# A minibinder against a CYTH domain-containing protein from Eubacteriales

The target, a CYTH domain-containing protein or one domain of it: MGIELEQKYVVDSQRPWQVQAELLSLLNRAGYEVRLLGETPQEDVYYDTTEDDFLLTGGSLRVRRRGERRVLTLKTPVGQTPQTGAFARREEELELSSDALPAGFLRERLPELDPDALRPAAQVENLRRTYEVKGPAGCRFELAFDDVIFRDAGTGETARERQVEIERLEGTEADLARLVRETAGRVAALRSVTDSKYQRARKRAGPEGRRGQDKRTPPG

The starting design, an 89-residue minibinder: SPEEVVEQFKELVENLTEEEKKEFVEYAKKHIFFEGESHEDFAIAFVLWLLEEKGVKFDLNSDSLDAISDYEEENKPLDDLKEEVEEDQ

Predicted starting complex, target first:
Amino acid sequence: MGIELEQKYVVDSQRPWQVQAELLSLLNRAGYEVRLLGETPQEDVYYDTTEDDFLLTGGSLRVRRRGERRVLTLKTPVGQTPQTGAFARREEELELSSDALPAGFLRERLPELDPDALRPAAQVENLRRTYEVKGPAGCRFELAFDDVIFRDAGTGETARERQVEIERLEGTEADLARLVRETAGRVAALRSVTDSKYQRARKRAGPEGRRGQDKRTPPG
Amino acid sequence: SPEEVVEQFKELVENLTEEEKKEFVEYAKKHIFFEGESHEDFAIAFVLWLLEEKGVKFDLNSDSLDAISDYEEENKPLDDLKEEVEEDQ
């Protein structure tokens, strides 16, 4: 339970390995210690009501599976940090022992939400390569390179995307802003985004997303 | 400059100790996921290893990375290591 503070990017490049090398080079040259933690497949199911209560408020409810472990994550908005463009949300996790959504936990935290109204709304498959990044004066960050497949739960339509996320683990908002200015902000192929993975899954793979964004320009 | 970075890459490959070669091969077998087995991808994996494990500093951008990739594809200085990584198929 705490405040998640992160910067998110989409990789606009046909050579994402080179984008990784460029970013890591900038981190090393700026004096950050970078340690590879691993590469892990993740499977997320996002739940929402038919009224899209989470989507419309900027929150999310997901069950993330890594192997046999399942973790429920509830994210609720706390507002955006205006000067960095970073995204801040309140985050709470619960390890699940069964396939059922924990109604008591949800009612306690979201008393106006009917847990029986929740349904799968989107799926996200991700191969995540994660680094620990340590800076001067004890600041720490998690750097993630994501190879993401978004899937609409209703139609089965998919979209693929490469992303980078930099999350503050220890330190201030200013520490994150400094890291970004010295590194990721200098990588042309990294385009900053403020959408959550859930919001992007509903936009990119949903009935309105690809069709609305792919509206063809008339010939000629 | 891209030329200076390629020369740095070349010198790093030429000066690998036998122990460093074993370290990189273990790294590559364990951590590297390729979208195919290209000399370009293997060269970038080696650069990632240098950055992550050896603390080597490169002045990298898209131009210098392209130059490294082209150099590896043309000259294949890492080919013996690539073959060793692939032997466990």

All structures and changes in binding described here were computed, and none was measured.

## The site

The site centered on a target helix running from W17 to R29, flanked by the loop residue R15 and by strands carrying E39, R129 and Y131. From helix 4, the binder laid I44, L48 and L51 across target W17, Q18, Q20, A21 and L24. Binder L60 and L65 also closed around target A21, whose small side chain left room for them.

Polar contacts ringed this core. On the strands, binder E52 formed a salt bridge with target R129 and a hydrogen bond with Y131, binder Y27 hydrogen-bonded to R129, and binder F33 rested on target E39. In the binder's loop, the F58 backbone hydrogen-bonded to target S25, and D59 paired with target R29. Binder E40 and D66 formed salt bridges with target R15, and binder S69 hydrogen-bonded to target Q18.

Each step mutated the incumbent, meaning the best design up to that point, and was judged against it.

## The rim at target Q18 and the strands

Step 1 made S69A in binder helix 5, and the prediction came down to this: the variant bound about the same. The serine hydroxyl had hydrogen-bonded to target Q18, whereas alanine made no lasting contact, and the binder shifted on the target. That hydrogen bond appeared dispensable, perhaps because water could serve the glutamine equally well. The starting design remained the incumbent.

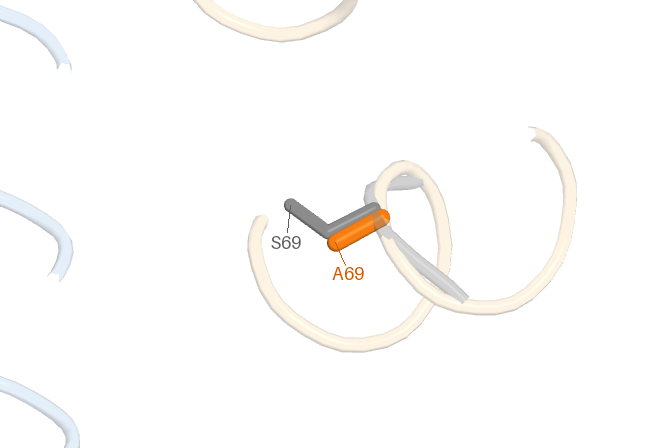
S69A with the old binder laid onto the new pose, the old side chain gray and the new one orange; target residues, blue in close-ups, are too distant to be drawn here. Only one of the repeated predictions is pictured each time, with dashes for its possible hydrogen bonds; the discussion ignores those that don't recur across predictions.

Step 2 made H31Y in helix 2, and this variant was predicted to bind the target better. Histidine had only grazed target E39 and R129. Tyrosine lay against target L36 and G38 and formed a backbone-mediated hydrogen bond with R129. The longer aromatic side chain probably reached strand surface that histidine could not, where a leucine and a glycine offered a ring somewhere to settle. H31Y was carried forward.

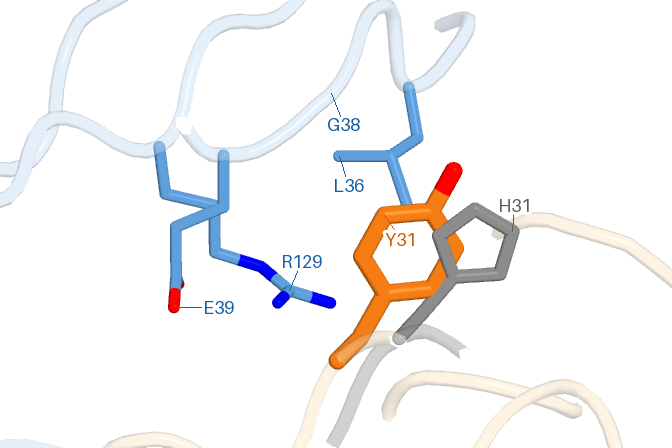
H31Y with target L36, G38, E39 and R129.

## Around target R15 and the neighboring helix

Step 3 made E40Q in helix 4, which, according to the structural model, increased binding. Although E40 had paired with target R15 in the starting design, it held no stable contact in the incumbent. Glutamine just brushed R15, and binder L48 lost its packing against target W17. These contacts did not explain the gain, though shedding an unpaired charge from a very acidic binder may have helped. E40Q joined H31Y in the incumbent.

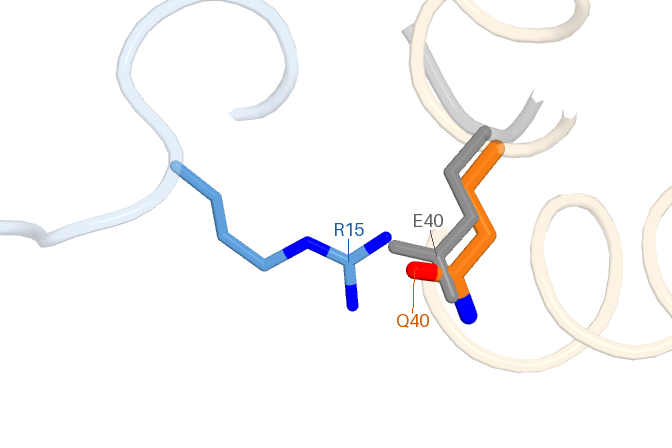
E40Q with target R15.

Step 4 made S62N in helix 5, and the computed verdict was far worse binding. Both side chains only skimmed target Q18 and E22, and binder F34 gained packing on target W17, so the contacts gave no reason for so large a loss. Asparagine may have fitted the local helix geometry poorly. S62 was retained.

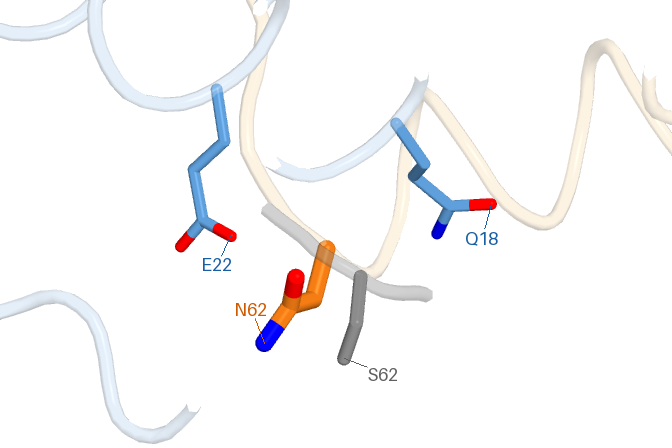
S62N with target Q18 and E22.

Step 5 combined F33H in helix 3 with D66A in helix 5, and the variant was predicted to bind worse. F33, by then only in glancing contact with target P218 and P219, became a histidine that hydrogen-bonded to target E39 and leaned on L127. Alanine at 66 gave up both a salt bridge to target R15 and a hydrogen bond to Q18. Around target W17, binder F34 and L48 gained packing while D41 lost it. Removing the carboxylate that faced R15 was a plausible cause, but neither mutation was tested alone. Both were dropped.

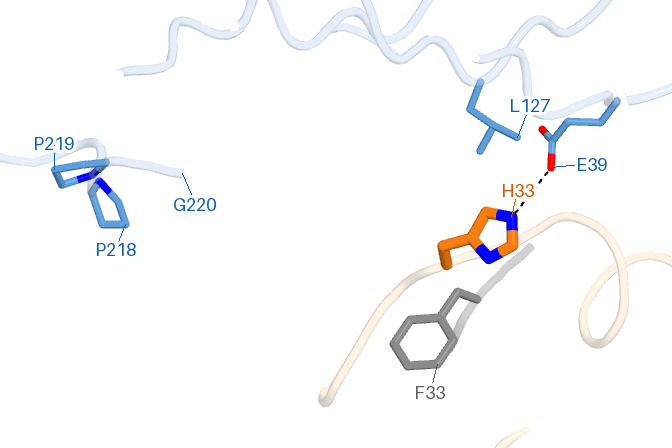
F33H with target E39, L127, P218, P219 and G220.

## The helical core and the loop at target R29

Step 6 paired I44M with E53L, both in helix 4, and in the model they sharply decreased binding. Methionine covered target W17 and Q18 as isoleucine had, while leucine at 53 lost the glutamate's faint contact with target L36. Binder L48 regained W17, but the loop loosened: binder F58 and L60 lost their backbone hydrogen bonds to target S25, and L60 came off target A21. That distant damage may have accounted for the loss, although it could not be assigned to either mutation. The incumbent stood.

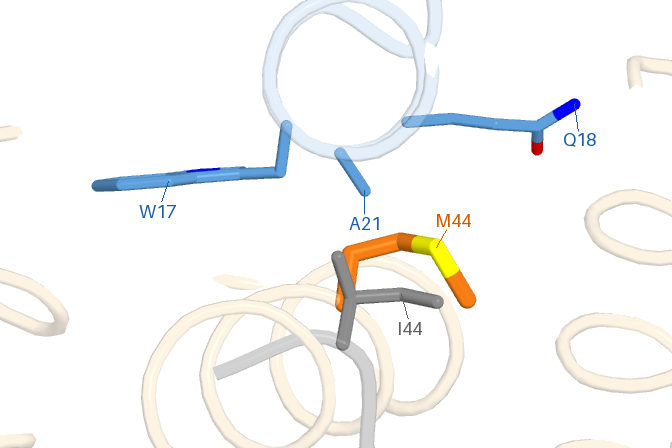
I44M with target W17, Q18 and A21.

Step 7 made D59Y in that loop, and the result was weaker predicted binding. Aspartate had both packed against target R29 and formed a salt bridge with it. Tyrosine kept only the packing, and binder E52 lost contact with target L36. An aromatic ring can lie along an arginine, but here it seemed a poor substitute for an opposite charge. D59 stayed.

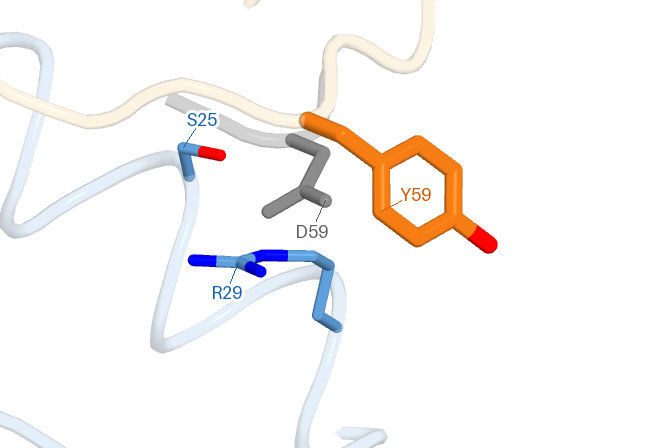
D59Y with target S25 and R29.

## Binder helices 3 and 4

Step 8 combined F33P with E53D, and the variant was modelled as binding worse. Proline settled on target W17, in place of phenylalanine's slight contact with target P218 and P219. The shorter aspartate at 53 no longer reached target L36, and binder D41 gained a salt bridge to target R15. Proline and aspartate both tend to destabilize helices, so a cost to the binder's fold may have outweighed the new contacts, with each mutation's share unknown. Neither was kept.

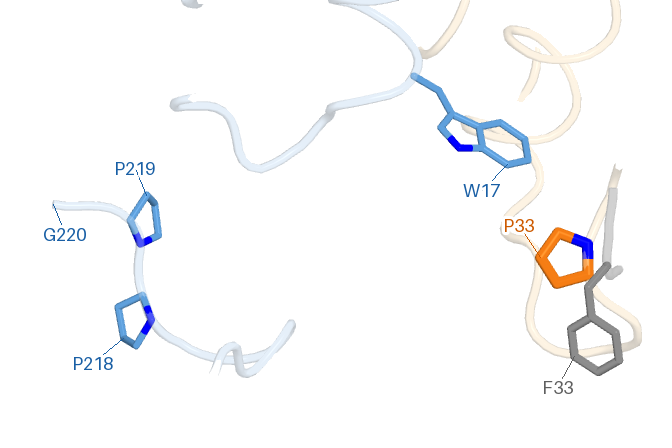
F33P with target W17, P218, P219 and G220.

Step 9 made L51V in helix 4, which, according to the structural model, left binding about unchanged. Leucine had rested on target A21, while the shorter valine found no consistent partner, and the pose moved. Binder Y27 gained a hydrogen bond to target E39, binder E37 a salt bridge to target R162, and binder D41 packing on target R15. Meanwhile binder Y31, L48 and E52 came away from target L36, Q20 and L24, respectively. The gains and losses apparently balanced, and the incumbent kept L51.

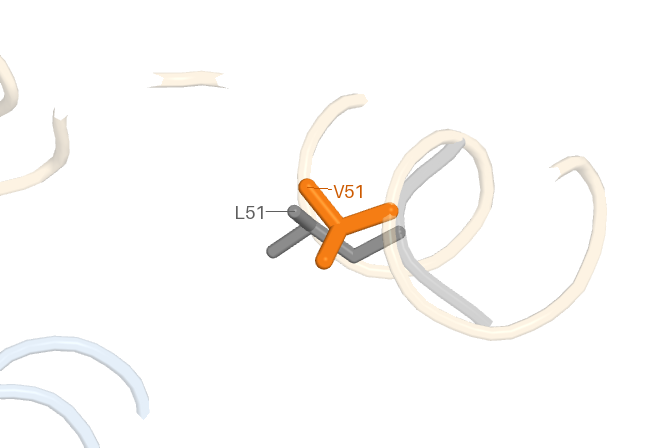
L51V with the old binder laid onto the new pose and no target residue near enough to draw.

Step 10 made E53I, and the upshot was about the same predicted binding. Isoleucine, like glutamate, only grazed target L36. Binder Y31 gained packing on target R129, as did binder F34 on target W17, without evident benefit. Tolerance of a swap from charged to hydrophobic suggested that position 53 was peripheral, though it did not clear the leucine or aspartate tried earlier. The mutation was not adopted.

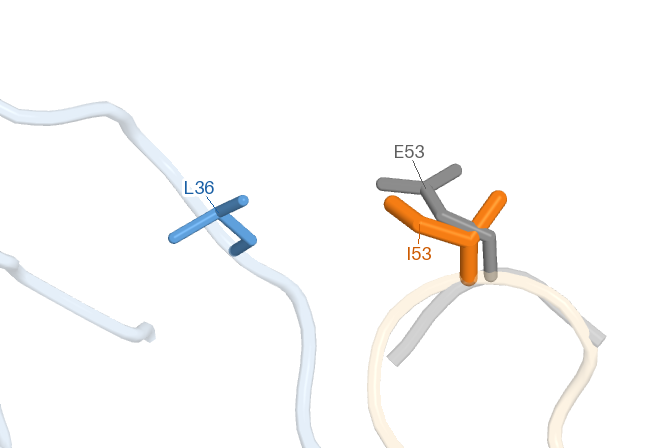
E53I with target L36.

Step 11 made I44S, and this variant was predicted to bind worse. Isoleucine had covered target W17 and Q18, but serine reached only W17. Binder Y31 gained packing on target R129, and binder E52 lost it on target L36. A small polar side chain probably buried the tryptophan less well. Methionine had also fared badly here, albeit alongside E53L, so isoleucine's shape may have mattered as well as its hydrophobicity. I44 was retained.

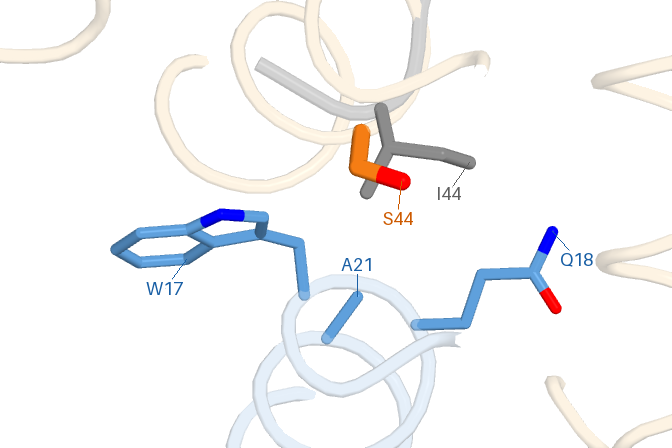
I44S with target W17, Q18 and A21.

Step 12 made Q40H, and in the model binding was essentially unaffected. Histidine lay against target R15, which glutamine had merely brushed. Again binder Y31 gained packing on target R129 while binder E52 lost target L36. Closer contact with the arginine brought no evident advantage, consistent with either of these largely neutral polar side chains being adequate. Q40 stayed.

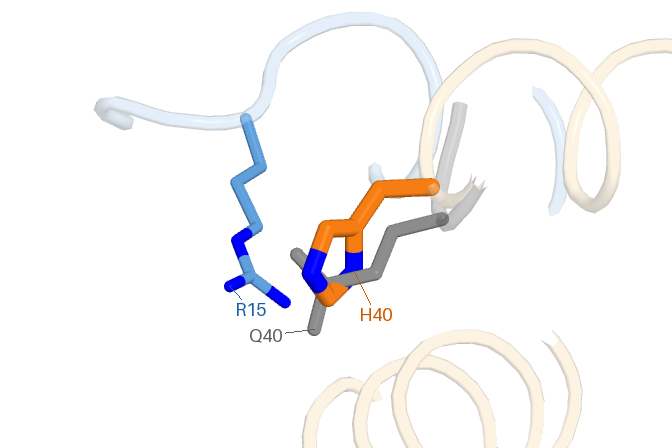
Q40H with target R15.

## The binder's loops and outer edges

Step 13 combined F33Y with the loop mutation K57H, and the prediction was worse binding. Tyrosine lost even the marginal contact that phenylalanine had with target P218 and P219. Histidine at 57 packed against target N28, which lysine had hardly reached. Binder L48 regained target W17, but binder Y31 and E52 both left target L36, and binder L65 left target A21. The loss of packing on both strand and helix may have outweighed the gains, though neither mutation could be singled out. Both were discarded.

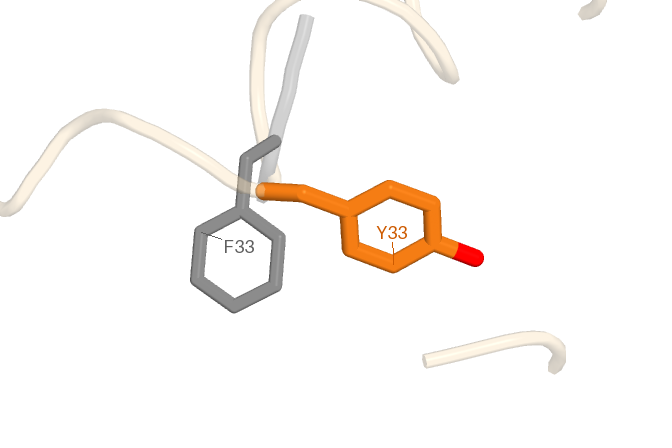
F33Y with the old binder laid onto the new pose and no target residue within drawing range.

Step 14 made I32L in the loop after helix 2, and the variant was expected to bind about as well. Isoleucine had skimmed target P219, and leucine skimmed target E39 instead. Neither hydrophobic side chain seemed to bury much target surface. The incumbent was unchanged.

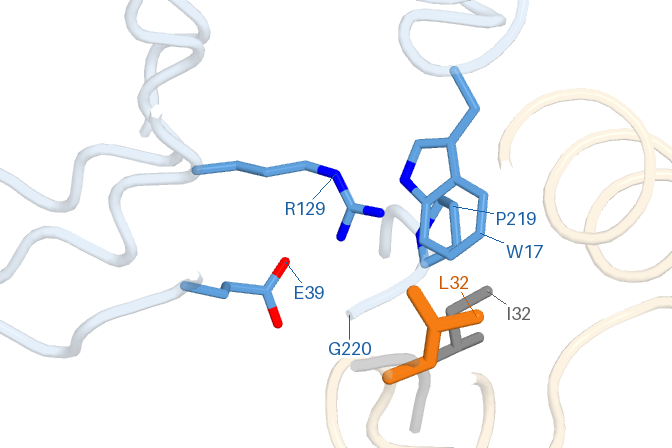
I32L with target W17, E39, R129, P219 and G220.

Step 15 combined I32N with S69A, and according to the structural model the pair increased binding. Asparagine had no persistent target contact, where isoleucine had grazed P219. Serine at 69 had hydrogen-bonded to target R15 and Q18, which alanine touched only lightly. The contacts therefore did not explain the improvement. S69A alone had been neutral in step 1, but in a different background, so the credit could not simply pass to I32N. Both mutations were carried forward.

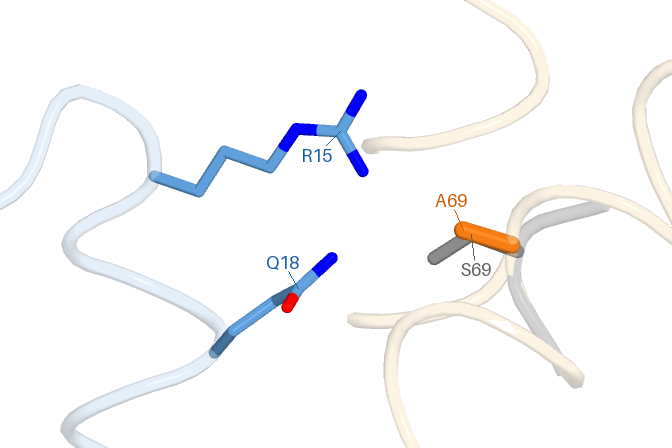
S69A with target R15 and Q18.

## The whole interface

The best design overall carried H31Y, I32N, E40Q and S69A: SPEEVVEQFKELVENLTEEEKKEFVEYAKKYNFFEGESHQDFAIAFVLWLLEEKGVKFDLNSDSLDAIADYEEENKPLDDLKEEVEEDQ

It was predicted to bind far better than the starting design, and its interface was modelled with confidence. The core residues were unchanged. At the rim, binder Y31 lay on target L36 and E39, binder Q40 hydrogen-bonded to target R15, and binder F33 and D41 rested against target W17.

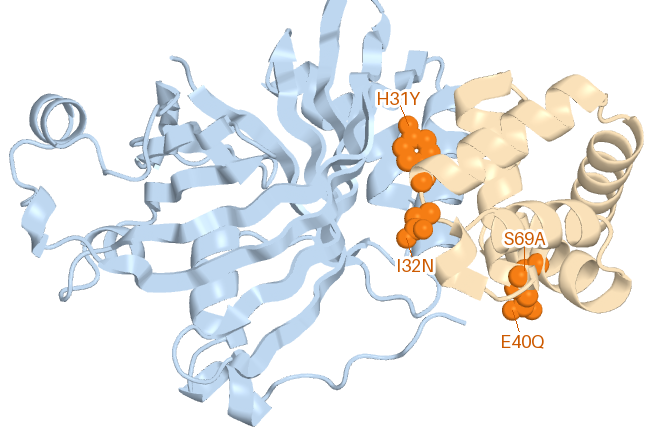
The whole final complex, with the target pale blue, the binder pale orange and the side chains that differ from the start as orange spheres.

## What the target wants from a binder

The predictions favored an aliphatic face over the target helix, with I44 on target W17 and Q18, and L48, L51, L60 and L65 around target A21. Position 51 tolerated valine, at the price of a changed pose. The best design also placed acids opposite the target's arginines: E52 at R129, D59 at R29 and D66 at R15, although only D59 was tested alone. The backbone of binder F58 and L60 held target S25, and binder Y27 hydrogen-bonded to R129.

At the rim, the predictions favored tyrosine at 31 to reach the strands, glutamine or histidine at 40, and asparagine at 32 together with alanine at 69. They argued against serine at 44, against trading the charge at 59 for tyrosine, and strongly against asparagine at 62. The pair I44M and E53L was also strongly disfavored, and every pair that replaced F33 lowered predicted binding, though the individual causes remained open. Several of these weaker variants gained contacts, so the predictions favored preserving the core packing, loop hydrogen bonds and established salt bridges over adding contacts at their expense.